# Side-chain substitutions in a minibinder for the PHD finger protein ALFIN-LIKE

The target was the PHD finger protein ALFIN-LIKE from Lolium.

Target sequence: MSKVHAAFKEFQHRRDGLIKALTANLDTIIEEAKKIGKETPYDQRKCLWGLEDKSWELRHAEYPCSEAPPQPEPLPPFEEGMSLIEWTRIVADFSYAWLATFSAYLSSSFTLEERKELLKEIRTLPLMRDVVVLEDKYTS

Starting binder sequence: MKVSREFRERAERSAQKILEELNEKGPDLGWRIVRALPVGNFVNFVLVSKKSFLLLEFELDEDGNVKYIIYPLNP

This is the structural model for those sequences.
């Protein structure tokens, strides 16, 4: 398996985990997000990670370290008047942005042509916002 | 390799200018930066609109000039 193909497989697996979190496990994610307010200290906030084994995990936020892999943005708090659909879309977009920069981290030593090939493969997949909203039915 | 503060600041100014141009001239609207960080020798920005995602990847060339590539991230 080429290093580009391996990086794309890792992208897919982490993406699958995040999709599960935001579809099948959305209630769990929402309950954790409801515990977070504007006053919550940064290190008590939770980041949603997609894992290589297609699972997901909530981890406490850590302050940035230049040698560590990129961390997802902490889950945003629910704002008054924000719908579940809007909140979920925001998290899906943040998660996809994390996947993109995590893949850039994994491919930082690749040649330009290899990075272009990886990004071309990534583009074959639907955006997370489109998959998460379609697979999860919201009732008001 | 380390990304200097000066390089990060130059990259951020350039990314903000690109963001402004996309919102002024592009067919898609509502672009915003949702992620910005150093990654290896690069400074990366992720931009999102109603329909699209872009990855901006900034690098210093051998002469110390800032250059970048824009990668579409959506189908």
């Amino acid at each position: 398996m080429s290093k580009v193909h391996a990086a794309f497989k890792e992208f897919q697996h982490r993406r699958d985990g995040l999709i599960k979190a935001l579809t099948a496990n959305l209630d769990t994610i929402i309950e954790e997000a409801k515990k977070i307010g504007k006053e919550t200290p940064y290190d008590q906030r939770k980041c949603l990670w997609g894992l290589e084994d297609k699972s997901w995990e909530l981890r406490h936020a850590e302050y940035p370290c230049s040698e560590a892999p990129p961390q997802p943005e902490p889950l945003p708090p629910f704002e008054e008047g924000m719908s579940l659909i809007e909140w979920t879309r925001i998290v899906a977009d943040f998660s996809y942005a994390w996947l993109a920069t995590f893949s850039a981290y994994l491919s930082s030593s690749f040649t330009l042509e290899e990075r272009k090939e990886l990004l071309k493969e990534i583009r074959t997949l639907p955006l997370m916002r489109d998959v998460v909203v379609l697979e999860d039915k919201y009732t008001s | 390799m380390k990304v200097s503060r000066e390089f990060r600041e130059r990259a951020e100014r350039s990314a903000q200018k690109i963001l402004e141009e996309l919102n002024e001239k592009g067919p898609d609207l509502g672009w915003r930066i949702v992620r910005a960080l150093p990654v290896g020798n690069f400074v990366n920005f992720v931009l999102v609109s109603k329909k699209s995602f872009l990855l901006l990847e900034f690098e210093l060339d051998e002469d110390g000039n800032v250059k970048y590539i824009i990668y579409p991230l959506n189908p």

Nothing was measured in the laboratory: all structures and effects on binding were computed predictions.

## 1. Arg35Pro and Ser49Gln

The mutant combining Arg35Pro and Ser49Gln ranked far worse than the starting sequence, which remained the parent sequence. Binder Arg35 had formed a salt bridge with target Glu73, hydrogen-bonded to Thr101 and the Gln71 backbone, and lain against Ala97 and Trp98. Proline, generally ill suited to a strand, only grazed Glu73. Binder position 49 also lost its backbone hydrogen bond to target Arg129, so either substitution could have contributed.

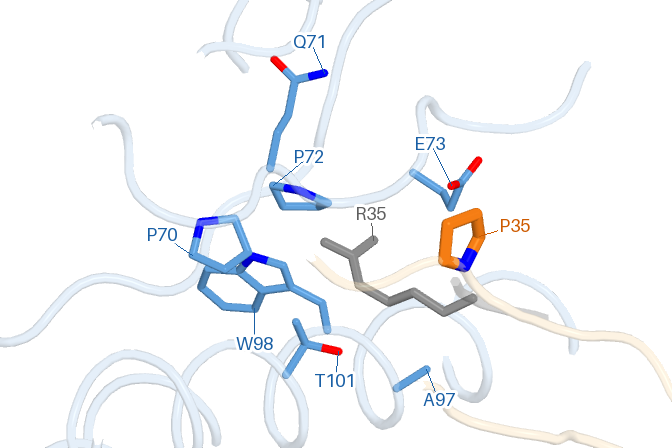
Arg35Pro beside target Gln71, Glu73 and Thr101, with the old side chain gray, the new one orange and target residues blue. Only one of the repeated predictions is pictured each time, with dashes for its possible hydrogen bonds; a bond that most other predictions lack is treated as absent in the text.

## 2. Val48Ala and Leu55Met

Together, Val48Ala and Leu55Met were expected to enhance affinity, and both entered the parent sequence. On the binder's third strand, Leu55 had touched target Leu119, whereas methionine reached Ala100 and Ala104, perhaps because its flexible chain fitted over these small residues. Position 48 made little contact either way. Elsewhere, binder Arg32 gained a salt bridge to target Asp93, while approaching the like-charged Arg129.

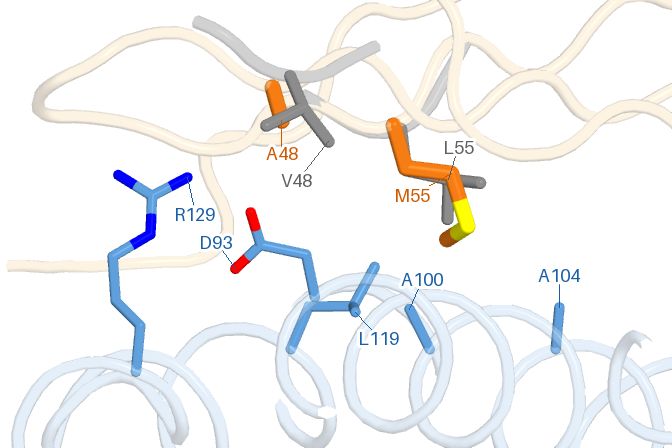
Leu55Met and Val48Ala with target Ala100, Ala104, Leu119 and Arg129.

## 3. Arg35Trp and Tyr71Trp

Arg35Trp with Tyr71Trp was expected to reduce affinity sharply and was dropped. Binder Trp35 covered target Gln71 through Glu73 and still bonded to Thr101, but lost the salt bridge and the Gln71 hydrogen bond. Binder Trp71 added target Leu112 and Lys116 to the existing Leu119 contact. Broader packing apparently could not replace the polar interactions.

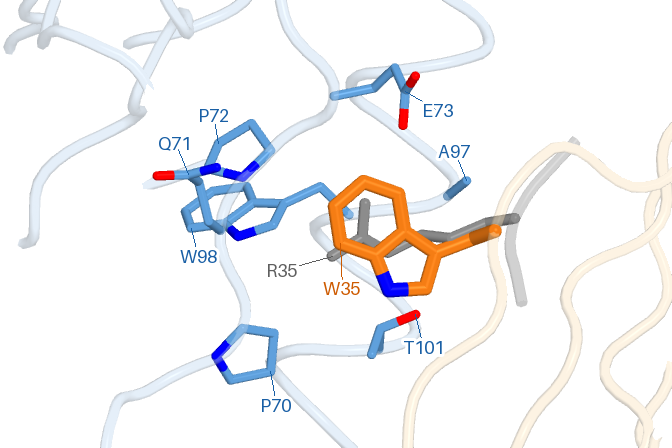
Arg35Trp near target Gln71, Pro72, Glu73 and Trp98.

## 4. Asn44Gln and Val46Ala

Pairing Asn44Gln with Val46Ala gave a much worse ranking, and neither was kept. On the binder's second strand, Gln44 gained a hydrogen bond to target Thr101, and Ala46 still touched Ala97. However, binder Leu37, Val39 and Leu73 lost their respective contacts with target Pro70, Tyr105 and Ala100, suggesting a looser overall fit.

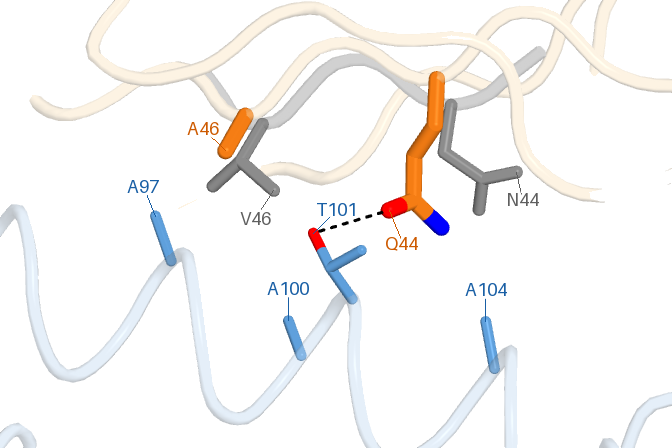
Asn44Gln and Val46Ala facing target Ala97, Thr101 and Ala104.

## 5. Tyr71Gln and Leu73Tyr

With Tyr71Gln and Leu73Tyr, the binder ranked far worse, leaving the parent sequence unchanged. Binder Tyr71 had rested on target Leu119, and binder Leu73 on target Ala100. The mutant could not be placed reliably, so lost hydrophobic contact and crowding were only possible explanations.

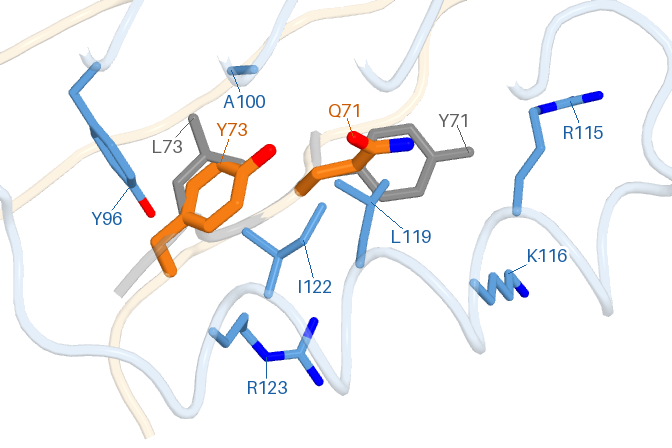
Leu73Tyr and Tyr71Gln overlaid on the parent's pose, near target Tyr96, Ala100 and Leu119.

## 6. Arg35Tyr and Asn74Trp

A large reduction in affinity was predicted for Arg35Tyr plus Asn74Trp, and both were discarded. Binder Tyr35 kept the hydrogen bond to target Gln71 but had only packing contacts with Glu73 and Thr101. Binder Trp74 added contact with target Arg123, while binder Glu57 lost its salt bridge to Arg115. Losing these charge pairs may have outweighed the added packing.

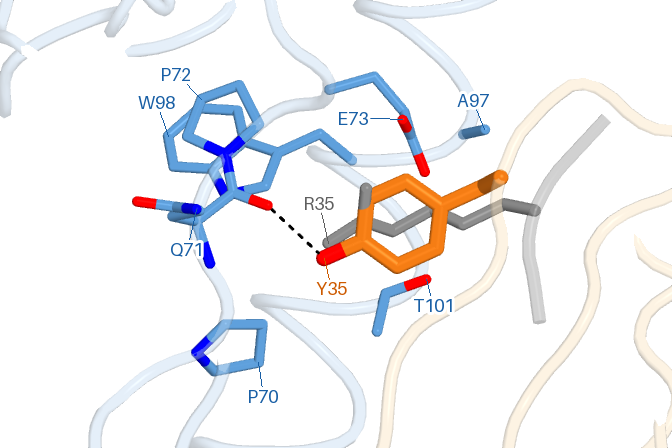
Arg35Tyr among target Gln71, Glu73, Trp98 and Thr101.

## 7. Phe53Tyr and Asn74Gln

Phe53Tyr and Asn74Gln together ranked much worse and were not retained. Binder Tyr53 preserved packing against target Asp93, Tyr96 and Leu127 and added a hydrogen bond to Asp93. The backbone of binder Gln74 bonded to target Arg123. These contacts did not explain the decline.

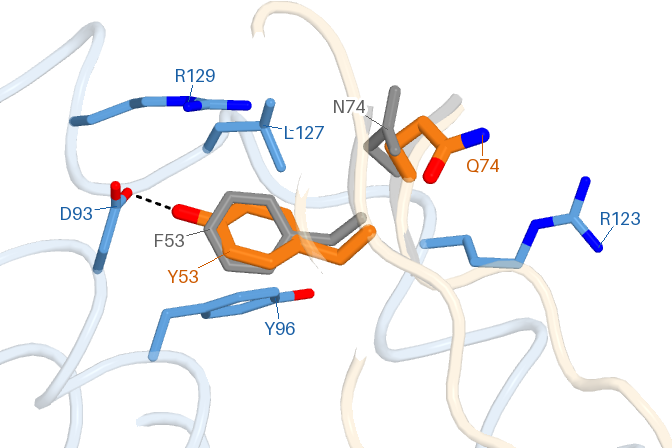
Phe53Tyr and Asn74Gln with target Asp93, Tyr96, Arg123 and Leu127.

## 8. Arg35Thr and Val39Trp

Arg35Thr with Val39Trp left the ranking about level, so the parent sequence stood. Binder Thr35 gave up most of arginine's contacts but hydrogen-bonded to target Glu73. Further along the strand, Trp39 kept valine's contacts with target Ala104 and Tyr105 and added Pro70, Thr101 and Ser108. The polar link, the larger surface or both may have compensated.

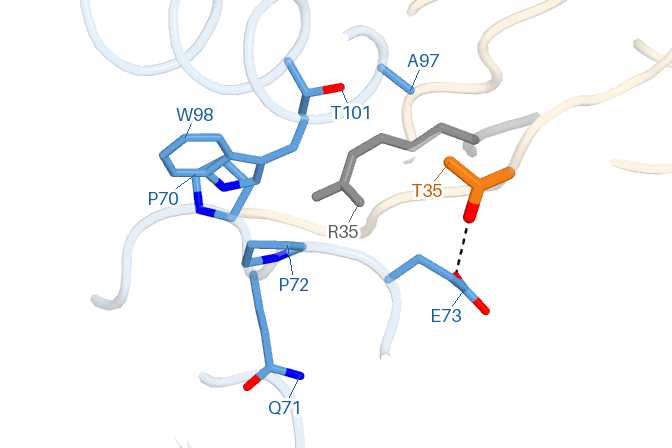
Arg35Thr beside target Glu73, Trp98 and Thr101.

## 9. Val46His and Lys51Glu

The substitutions Val46His and Lys51Glu were expected to reduce affinity greatly and were set aside. No dependable model of the complex emerged. Binder Val46 had sat against target Ala97, where a larger, polar ring might fit poorly. Binder Lys51 had only brushed the target, but an effect of its charge reversal could not be excluded.

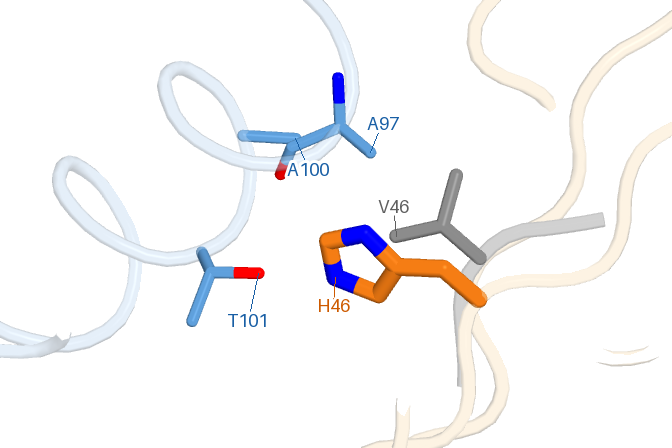
Val46His near target Ala97, Ala100 and Thr101.

## 10. Phe53Leu and Glu57Ile

The mutant bearing Phe53Leu and Glu57Ile ranked worse and was not adopted. Binder Leu53 still met target Tyr96 and Leu127 but no longer Asp93, and binder Ile57 could not maintain the salt bridge to target Arg115. Binder Leu73 also lost its backbone hydrogen bond to target Tyr96. Any of these losses could have mattered.

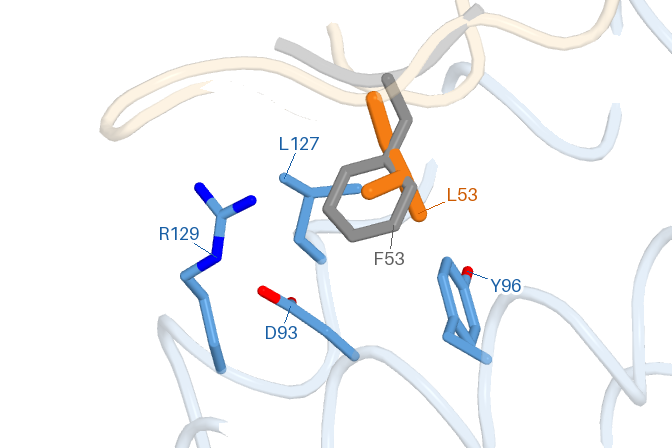
Phe53Leu with target Asp93, Tyr96 and Leu127.

## 11. Val34Ile and Phe53Lys

Predicted affinity fell steeply with Val34Ile and Phe53Lys, and neither went forward. The mutant's binding geometry was uncertain. Binder Val34 had made only marginal contact, whereas Phe53 had lain against target Tyr96 and Leu127, a largely nonpolar patch that plausibly disfavored a charged lysine.

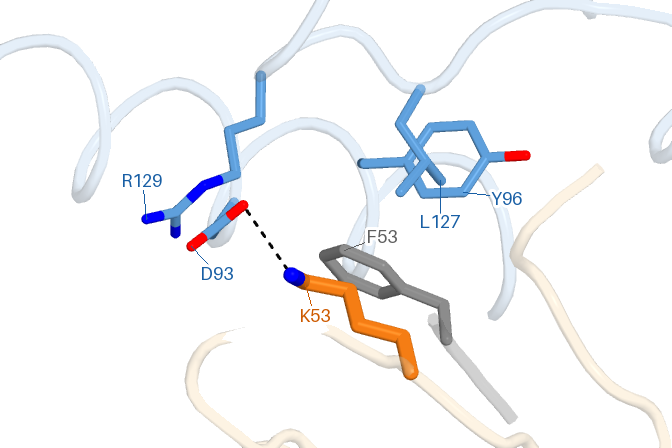
Phe53Lys near target Tyr96, Leu127 and Arg129.

## 12. Ser49Leu and Lys51Pro

Ser49Leu combined with Lys51Pro ranked far below the parent sequence, which was retained. This binder loop had hydrogen-bonded to target Arg129 through the backbone of residues 49 and 50. Bulky leucine or rigid proline might have reshaped it, although there was no trustworthy structure to check.

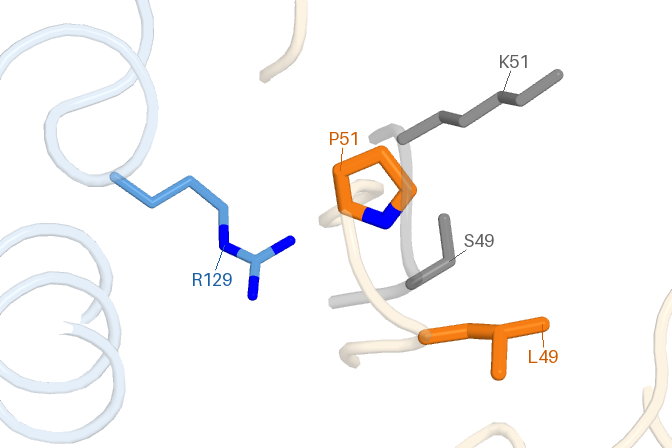
Lys51Pro and Ser49Leu beside target Arg129.

## 13. Arg35Gln and Tyr71Phe

Little change in affinity was expected from Arg35Gln and Tyr71Phe, and the parent sequence stayed. Binder Gln35 hydrogen-bonded to target Glu73, Thr101 and the Gln71 backbone, suggesting that a neutral polar group could stand in for arginine. Binder Phe71 touched target Leu112 and Leu119, so the tyrosine hydroxyl seemed dispensable.

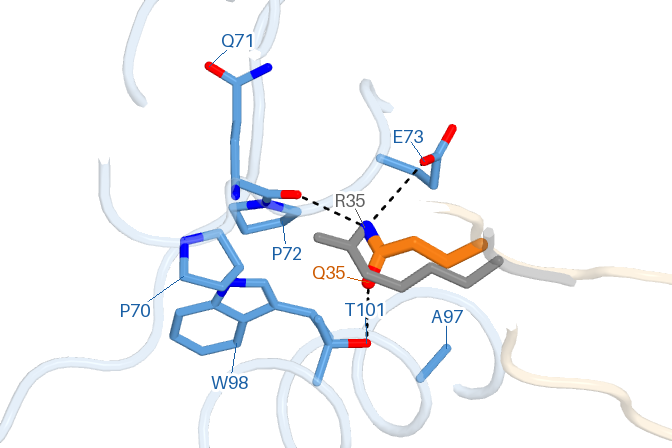
Arg35Gln among target Gln71, Glu73 and Thr101.

## 14. Ser49Tyr and Tyr71Ala

Ser49Tyr and Tyr71Ala were jointly expected to reduce affinity and were left behind. Binder Tyr49 lost the backbone hydrogen bond to target Arg129, and the small Ala71 scarcely reached target Leu119. The salt bridges of binder Arg32 and Arg35 also disappeared, so the cost may have been spread across the interface.

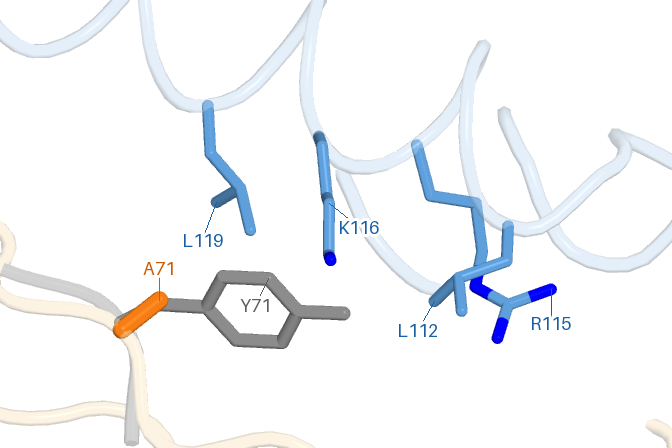
Tyr71Ala facing target Leu112, Lys116 and Leu119.

## 15. Asn44Tyr and Pro75Asn

Asn44Tyr with Pro75Asn ranked better and became the parent sequence. Binder Tyr44 settled against target Ala104, which asparagine had only skimmed, while binder Val39 lost that contact. At the binder's C-terminus, Asn75 kept proline's packing against target Arg123 and added hydrogen bonds to its backbone. Unlike proline, asparagine has both backbone and side-chain donors. Either substitution could have supplied the gain.

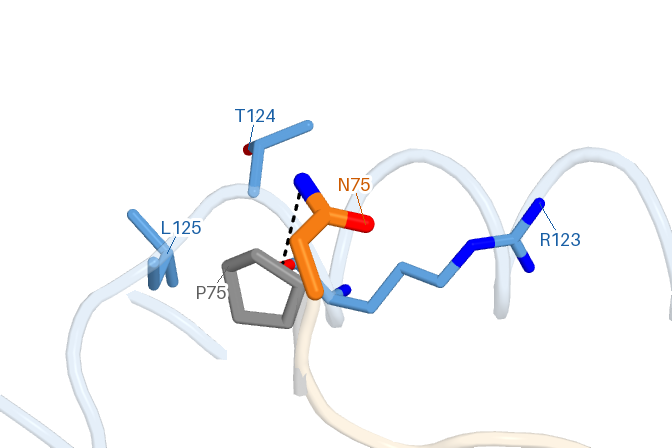
Pro75Asn alongside target Arg123, Thr124 and Leu125.

## 16. Phe42Glu and Leu73Met

The ranking hardly moved with Phe42Glu and Leu73Met, and neither was taken up. Binder Glu42 lost phenylalanine's contact with target Arg115 and formed no steady salt bridge, although binder Tyr44 now hydrogen-bonded to that arginine. Binder Met73 kept the backbone bond to target Tyr96 and touched Ala100 and Leu119, while binder Met55 lost its Leu119 contact. Gains and losses may have cancelled.

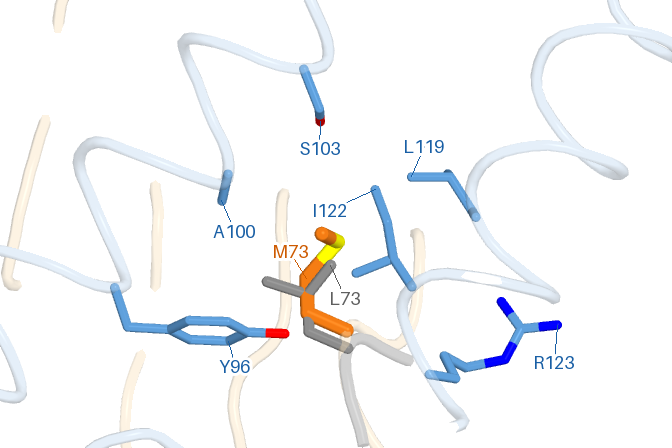
Leu73Met near target Tyr96, Ala100 and Leu119.

## What the target wants from a binder

The best design was mutant 15, which carried Asn44Tyr, Val48Ala, Leu55Met and Pro75Asn. It ranked better than the start, and its interface was predicted with confidence.

Final binder sequence: MKVSREFRERAERSAQKILEELNEKGPDLGWRIVRALPVGNFVYFVLASKKSFLMLEFELDEDGNVKYIIYPLNN

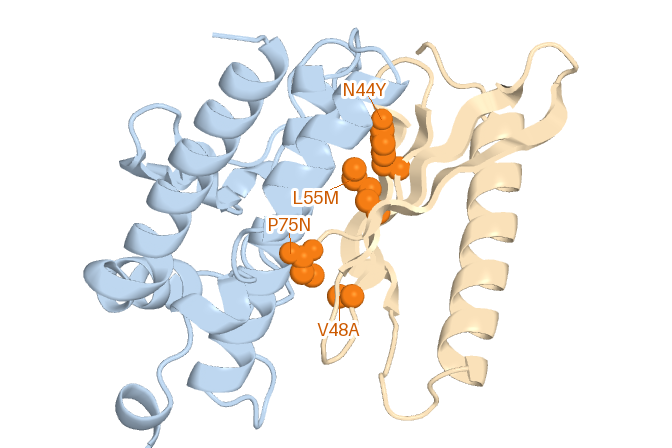
The final complex, with the target pale blue, the binder pale orange and side chains differing from the start shown as orange spheres.

Because substitutions came in pairs, preferences at single positions remained inferences. At binder position 35, the predictions favored a polar partner for target Glu73: arginine, with glutamine or threonine tolerated in their pairings. Binder Arg32 and Glu57 supplied complementary charges to target Asp93 and Arg115.

Along the target's helices, the favored binder placed compact Val46 on target Ala97, flexible Met55 on Ala100 and Leu119, Tyr44 on Ala104, and tyrosine or phenylalanine at 71 on Leu119. Binder Phe53 covered target Tyr96 and Leu127. Hydrogen bonds tied binder Ser49 and Lys50 to target Arg129, Leu73 to target Tyr96, and Asn75 to target Arg123.

The predictions argued against proline or aromatic rings at binder position 35, replacing Val46 or Phe53, removing the ring at 71, and altering the loop at Ser49. Extra contacts alone did not guarantee better predicted affinity.